Scientist: The target is a Lactobacillus mRNA interferase toxin of the RelE/StbE family, from a type II toxin-antitoxin system.

Its sequence is: MRIKFTPLYKKSLKKLKKKHYNLQLLDECVTAIVTRDKKLLKKHKAHKLTNYYELHIQNDWLLEYTFDKNTGELILILIDTGNHDDLKRKKY

The starting nanobody, numbered sequentially along the chain, is: QLQLVETGGGLVKPGGSLRLSCVVSGFTVSSYLMAWVRQAPGKELEWVSDIYAKNGNTYYADSVKGRFTISTDNAKNTLYLQMSSLKPEDTAVYYCARLDVSAVSYRYYWGQGTQVTVSS

Computed backbone of the complex, before any changes:
Amino acid sequence: MRIKFTPLYKKSLKKLKKKHYNLQLLDECVTAIVTRDKKLLKKHKAHKLTNYYELHIQNDWLLEYTFDKNTGELILILIDTGNHDDLKRKKY
Amino acid sequence: QLQLVETGGGLVKPGGSLRLSCVVSGFTVSSYLMAWVRQAPGKELEWVSDIYAKNGNTYYADSVKGRFTISTDNAKNTLYLQMSSLKPEDTAVYYCARLDVSAVSYRYYWGQGTQVTVSS
Repeated sequence: MRIKFTPLYKKSLKKLKKKHYNLQLLDECVTAIVTRDKKLLKKHKAHKLTNYYELHIQNDWLLEYTFDKNTGELILILIDTGNHDDLKRKKY
Repeated sequence: QLQLVETGGGLVKPGGSLRLSCVVSGFTVSSYLMAWVRQAPGKELEWVSDIYAKNGNTYYADSVKGRFTISTDNAKNTLYLQMSSLKPEDTAVYYCARLDVSAVSYRYYWGQGTQVTVSS
């Protein structure tokens, strides 16, 4: 499974890094998606919305993601991350 | 310090079998998402299979599903790809890869590859 990072995700991640968020928790959640870890995804309340998936890294820290299929592989697209205020639909 | 060394490639007839091995050093194979990736001459890299030994989950590309089996031997710190029912289309250089997924990057660490040639 290949991973793509959107410009929006990269921008939001820089903000969280400056705020000293524990990025290891985000790494663990992305690894759970890529490795199809059903138990860990359930623990993080991973669920499908109309246009994308969402999971809870922590109480007010979300990850938005989706999948695209290319010939020969599945592609994970990391769309955005942050708290509920950061993820308002204006970013969409 | 990271090393991934692929072996077990060679020439094999269609319908034959081959086992690729990847001996790793500088990290524990069971601690990371490990993959086999191949590149045929003049073509893009193709994701063949991956394994995460911590949860036992595996993935196979549709082109190899049912014919290839990925596995690890943690005692030998080695990744395997058992290939069967080989086809000319499987001819490629096969790379062992470690995937690092971080919050900011998606990175492979690769070996030098081993050539597999399926020809009559």

Colleague: All structures and binding outcomes here are computed predictions, not measurements.

Scientist: Would an S105V design be preferred over our reference, the starting nanobody, for engaging the target?

Colleague: No; neither is predicted to bind better, so the reference stays. Serine and valine at this CDR3 position both just graze target Phe5. Nearby, binder Val101 loses its contact with target Ile3.

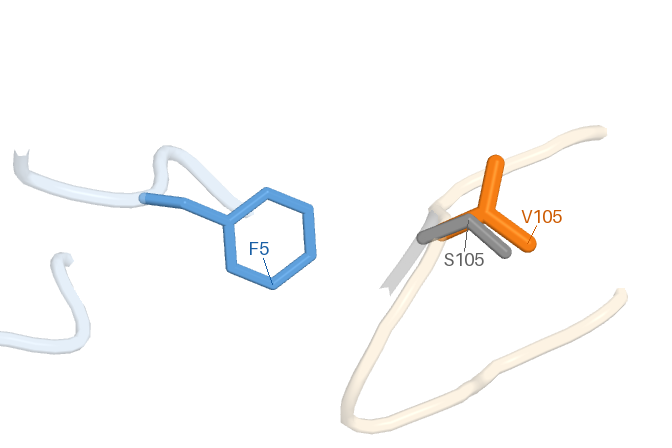
S105V beside target Phe5, with the old side chain gray, the new one orange and the target blue. Throughout, dashed lines are the polar contacts of just the one model drawn; only those that persist from model to model count as bonds in the text.

Scientist: Tell me whether D50Y leaves the nanobody binding better or worse than the reference.

Colleague: Worse, by prediction. Asp50 in CDR2 only brushes target Met1, and with tyrosine there the nanobody has no reliable placement. The ring may be too bulky, or the charge may matter. We keep Asp50.

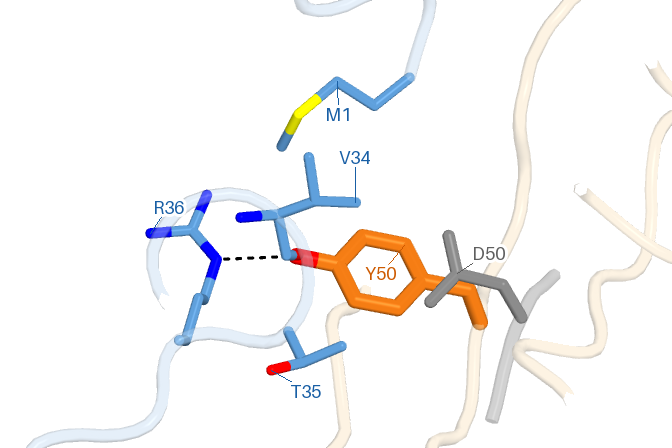
D50Y with target Met1, Val34, Thr35 and Arg36.

Scientist: After N55Q, how well does it bind?

Colleague: Probably less well than before, the predictions say. Asn55 in CDR2 lightly touches target Thr35 and Asp37, while the longer glutamine rests against Asp37. That closer contact doesn't explain the decline. Asn55 stays.

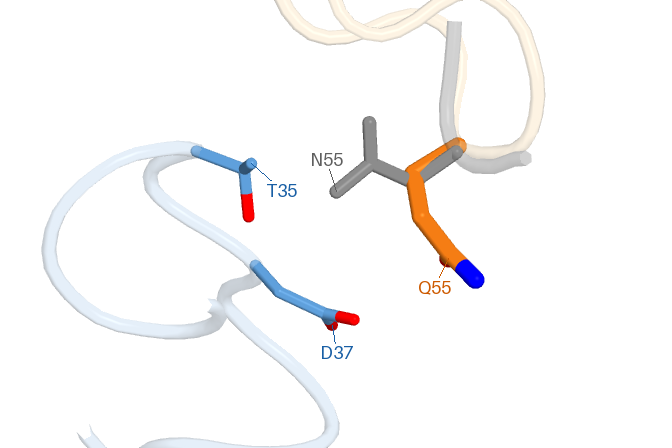
N55Q with target Thr35 and Asp37.

Scientist: Suppose L33F, Y59T, L99N and A103L are present. Does it become a poorer binder?

Colleague: Yes, a far poorer one is predicted, with no dependable pose, so all are dropped. In the reference, CDR1 Leu33 lies against target Val34 and Thr35. CDR3 Ala103 meets target Leu26 and hydrogen-bonds through its backbone to Tyr9 and Asp27. Binder Tyr59 and Leu99 make only glancing contacts. Enlarging two packed side chains could crowd the interface, but no single edit can be blamed.

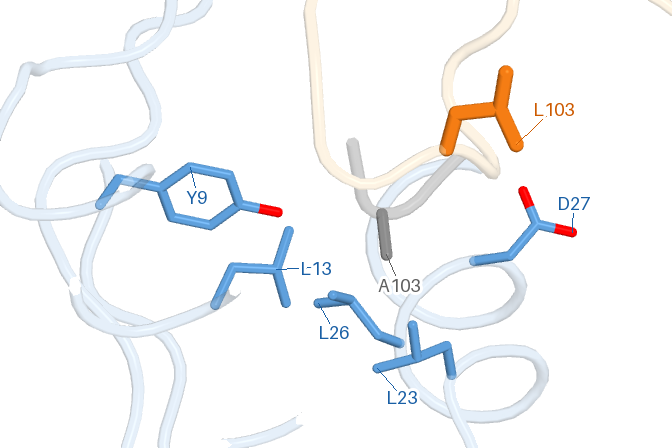
A103L with target Tyr9, Leu13, Leu23, Leu26 and Asp27.

Scientist: Would a design with V104E and S105F be preferred over the reference?

Colleague: Yes, it is predicted to bind better and becomes the reference. In CDR3, Glu104 keeps the contact valine makes with target Leu13 and adds a salt bridge to Lys17, on a helix. Binder Phe105, like serine, only skims target Phe5. The charge pairing is a plausible reason, though the edits come together.

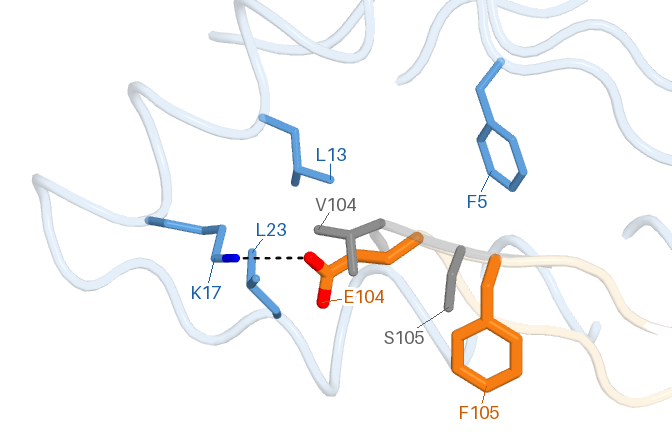
V104E and S105F with target Phe5, Leu13, Lys17 and Leu23.

Scientist: Does A103Y leave binding better or worse?

Colleague: Better, as modelled, and it is carried forward. Binder Tyr103 retains alanine's backbone hydrogen bonds to target Tyr9 and Asp27 and its packing against Leu26 and Asp27. It also reaches target Leu13 and Leu23, so the ring presumably covers more of this leucine-rich helical surface.

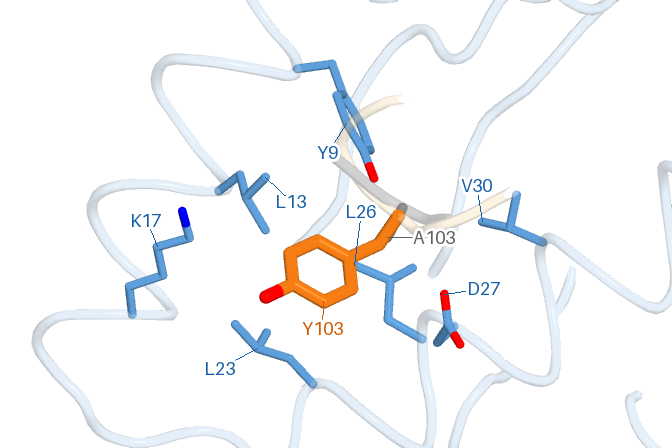
A103Y with target Tyr9, Leu13, Leu23, Leu26 and Asp27.

Scientist: How well does it bind after S31D, L99I, Y106Q and Y108F?

Colleague: Better than before, according to the predictions, making this the new reference. CDR3 Gln106 lies against target Arg2 and Ile3, as tyrosine does, and also hydrogen-bonds to the backbone of Met1 and Ile3. An amide both donates and accepts hydrogen bonds, which may suit this strand.

Binder Phe108 gives up tyrosine's bond to the target Met1 backbone and just grazes Arg2. Binder Ile99 loses leucine's faint contacts, position 31 has no steady contact either way, and Val101 comes off target Ile3. The gain belongs to the edits as a set.

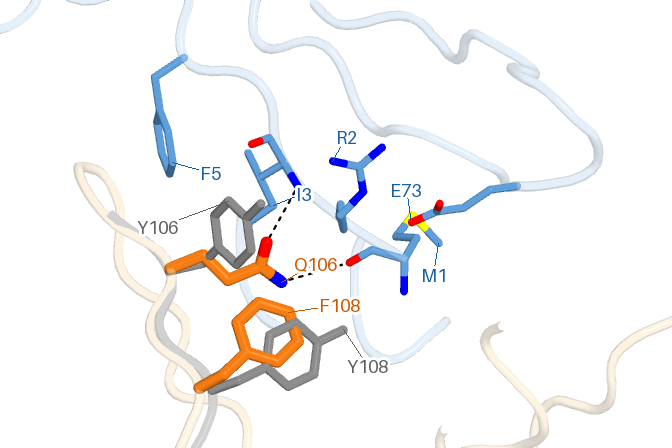
Y106Q and Y108F with target Met1, Arg2, Ile3, Phe5 and Glu73.

Scientist: With N55Q, N57L, Y103V and Q106H present, would it be a poorer binder?

Colleague: Yes, a much poorer one in the prediction, so the reference holds. Its CDR2 Asn55 now hydrogen-bonds to the side chain and backbone of target Thr35, and its Asn57 to the backbone of target Thr35 and Arg36. Those bonds vanish: Gln55 only brushes target Asp37, while Leu57 leans on Thr35 and Asp37. Binder Val103 loses target Leu23 and the bond to Asp27. Binder His106 gains target Phe5 but loses the bond to Met1. Extra packing by binder Glu104 apparently cannot offset these losses.

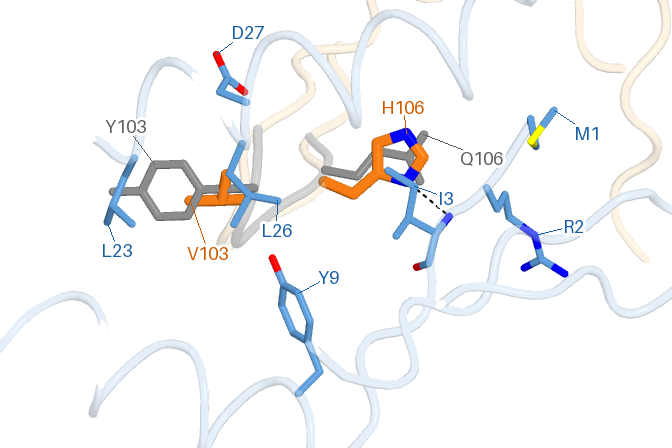
Y103V and Q106H with target Met1, Arg2, Ile3, Tyr9, Leu23, Leu26 and Asp27.

Scientist: Would L33N, N55H, E104K and F105D together be preferred over the reference?

Colleague: No, the reference is expected to bind far better and stays. The new design has no trustworthy pose, so I can only infer why. Binder Lys104 would put a positive charge near target Lys17, glutamate's salt-bridge partner, and His55 may disrupt the bonds to target Thr35. Binder Leu33 and Phe105, both in light contact, also turn polar.

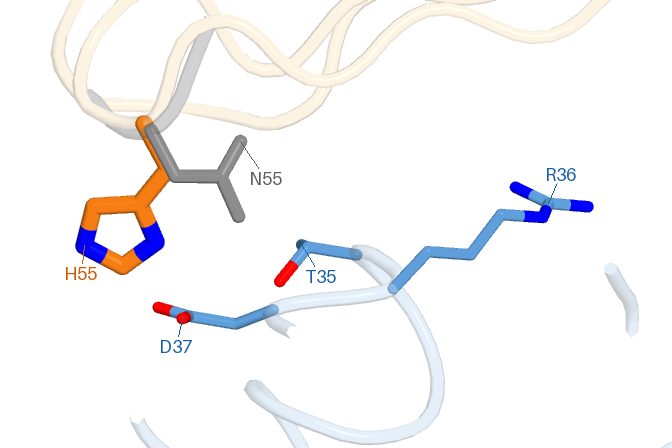
N55H, laid onto the reference pose, with target Thr35, Arg36 and Asp37.

Scientist: Tell me whether N57Y with Q106W leaves binding better or worse.

Colleague: Far worse, as computed, and neither is kept. Binder Tyr57 sits against target Thr35 and Arg36, and Trp106 against target Arg2 and Ile3, but the amides' hydrogen bonds to the target backbone are gone. Target Arg36 also loses its salt bridge with binder Asp50 and its packing with binder Tyr59. Asp50 bonds to target Met1 instead, and binder Val101 regains target Ile3. Aromatic bulk seems a poor substitute for the polar contacts.

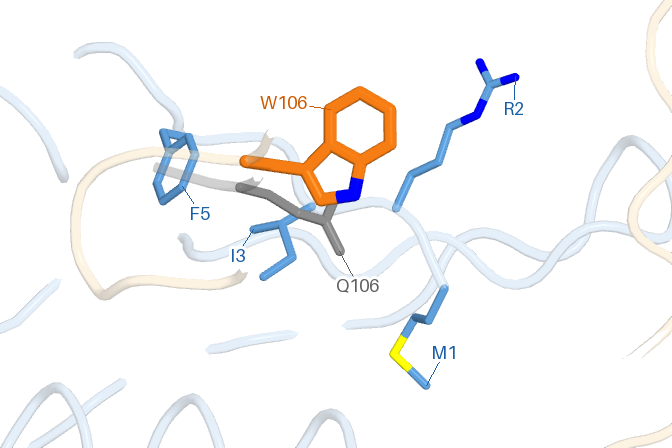
Q106W with target Met1, Arg2, Ile3 and Phe5.

Scientist: After L33M, S102R, E104Y and Q106D, how well does it bind?

Colleague: Much less well, by prediction, so the reference is unchanged. CDR3 Arg102 replaces serine's glancing contacts with a salt bridge to target Asp27, Asp106 pairs with target Arg2, and Met33 sits closer to target Val34 and Thr35. However, binder position 104 loses its bridge to target Lys17, and 106 its bond to the target Met1 backbone. With gains as well as losses, the contacts don't readily explain so large a drop.

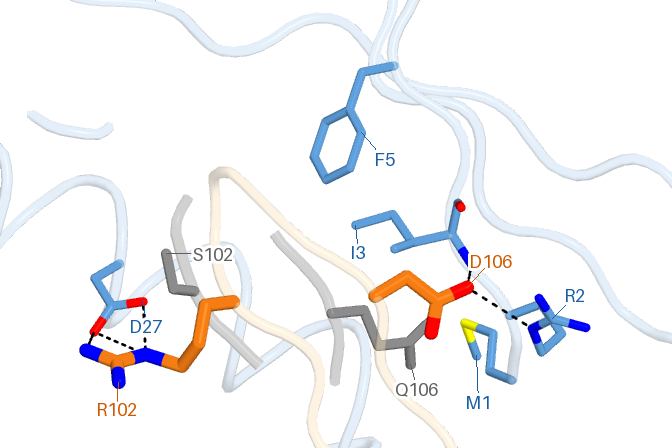
Q106D and S102R with target Met1, Arg2, Ile3, Phe5 and Asp27.

Scientist: Suppose Y103H is present. Is it a poorer binder?

Colleague: No, it is modelled as about equally good, and Tyr103 stays. Histidine preserves the backbone bonds and the packing against target Leu13, Leu23, Leu26 and Asp27, so a smaller ring seems sufficient. Its added hydrogen bond to Asp27 brings no clear benefit.

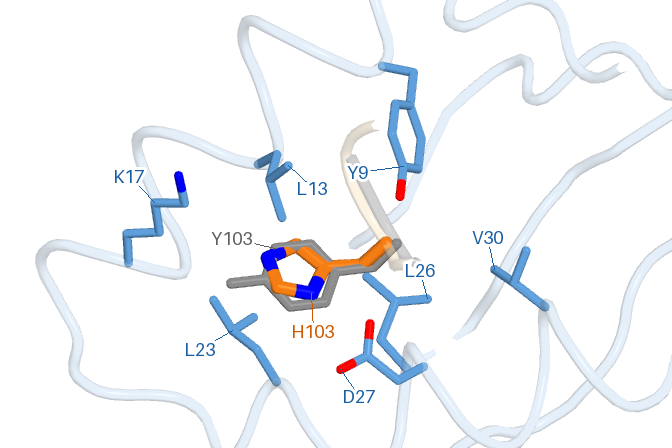
Y103H with target Tyr9, Leu13, Leu23, Leu26 and Asp27.

Scientist: Would a design with N57G and Q106Y be preferred?

Colleague: No, the reference is predicted to bind better and is retained. Without a side chain, binder Gly57 loses the bonds to the target Thr35 and Arg36 backbone and hardly reaches Thr35. Binder Tyr106 lies along target Met1, Arg2 and Ile3 without glutamine's hydrogen bonds. Either loss could matter, even though binder Asp50 picks up a bond to target Met1.

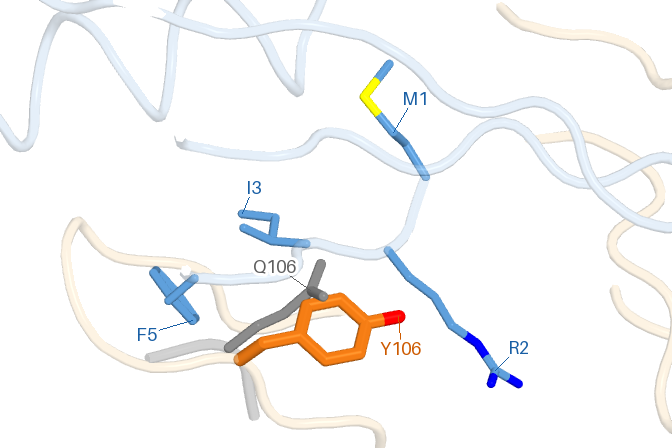
Q106Y with target Met1, Arg2, Ile3 and Phe5.

Scientist: Do Y103A, E104A, Q106T and F108R leave binding better or worse?

Colleague: Far worse in the prediction, and all are discarded. Binder positions 103, 106 and 108 no longer hold any steady contact, while 104 trades its bridge to target Lys17 for packing against Phe5. CDR3 seems largely to let go of both helices and strand, and CDR2 loses some contact with target Thr35 and Arg36.

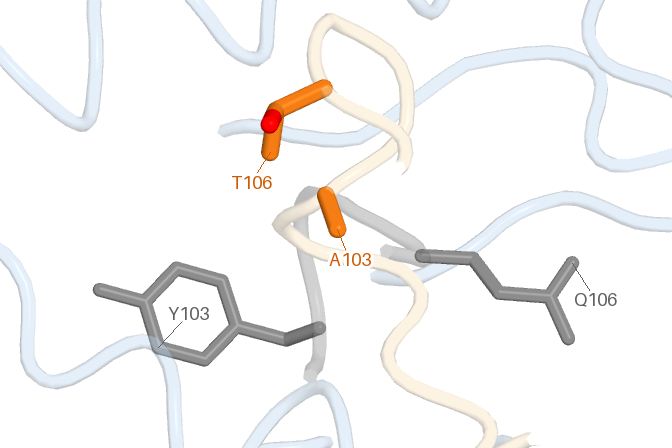
Y103A and Q106T, with the old binder laid onto the new pose and no target residue near enough to draw.

Scientist: How well does it bind after Y52F, Y103W, Q106S and F108K?

Colleague: It is expected to bind much less well, so the reference stands. CDR2 Phe52 meets target Thr35 just as tyrosine does. Binder Trp103 reaches target Lys17 but loses Leu26 and the bond to Tyr9. Binder Ser106 and Lys108 make no lasting contact. Tryptophan may be too large and serine too short, but neither edit appears alone.

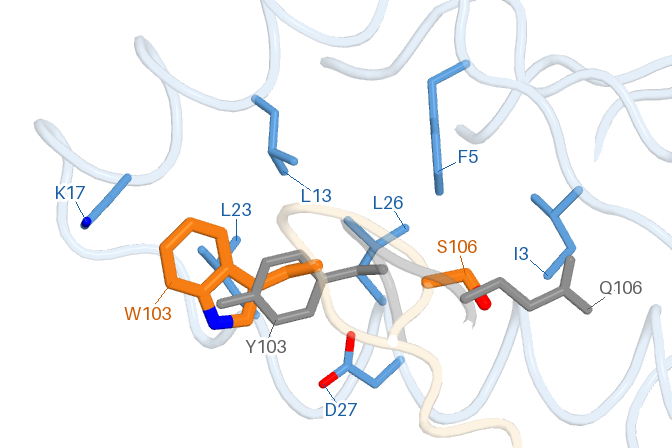
Y103W and Q106S with target Ile3, Phe5, Leu13, Lys17, Leu23, Leu26 and Asp27.

Scientist: Suppose E104V and Q106Y are present. Does it become a poorer binder?

Colleague: Yes, a far poorer one, as modelled, and neither is adopted. Binder Val104 rests on target Leu13 but cannot pair with Lys17. Binder Tyr106 packs along the target strand and bonds to the Met1 backbone, but loses the bond to Ile3. Weakening both polar attachments at once may be the cause.

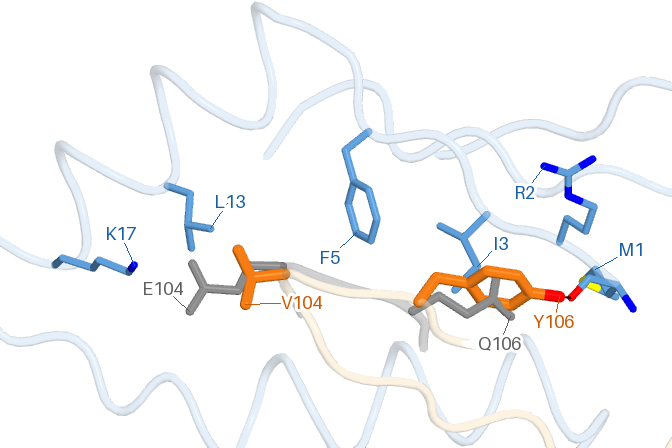
Q106Y and E104V with target Met1, Arg2, Ile3, Phe5, Leu13 and Lys17.

Scientist: Would Y103A with E104A be preferred over the reference?

Colleague: No; neither design is predicted to bind better, so the reference stays. Binder Ala103 keeps its backbone bonds to target Tyr9 and Asp27 but loses Leu13 and Leu23. Binder Ala104 loses the bridge to target Lys17 and only grazes Phe5 and Leu13. The contacts don't explain why this costs so little, given the earlier gains. Perhaps those side chains matter less once Gln106 and its accompanying edits are present.

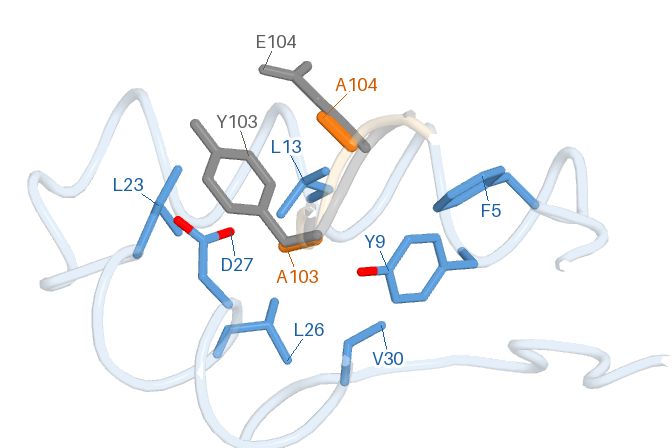
Y103A and E104A with target Phe5, Tyr9, Leu13, Leu23, Leu26 and Asp27.

Scientist: Which design is best overall?

Colleague: The one carrying S31D, L99I, A103Y, V104E, S105F, Y106Q and Y108F. It is predicted to bind far better than the starting nanobody, with a confidently modelled interface.

Its sequence is: QLQLVETGGGLVKPGGSLRLSCVVSGFTVSDYLMAWVRQAPGKELEWVSDIYAKNGNTYYADSVKGRFTISTDNAKNTLYLQMSSLKPEDTAVYYCARIDVSYEFQRFYWGQGTQVTVSS

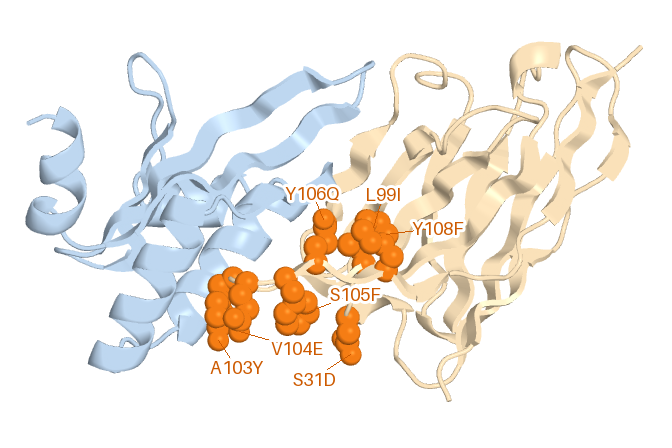
The final complex, with the target pale blue, the binder pale orange and side chains that differ from the start as orange spheres.

Scientist: What does this target want from a binder?

Colleague: The predictions favor amides that hydrogen-bond to its backbone: binder Gln106 at target Met1 and Ile3, and binder Asn55 and Asn57 around target Thr35 and Arg36. Every design replacing one of these fares worse, although only Asn55 is ever changed alone. Binder Asp50 pairs with target Arg36, while binder Trp47, Tyr52, Tyr59 and Val101 supply the surrounding packing.

At the helices, they favor a binder residue 103 that keeps its backbone bonds to target Tyr9 and Asp27. Tyrosine or histidine there covers the target's leucines, and binder Glu104 complements target Lys17, though alanine at both positions does about as well in the final design.

They disfavor tyrosine at binder position 50, glutamine at 55, and combinations that trade hydrogen bonds to the target backbone for bulk or new salt bridges.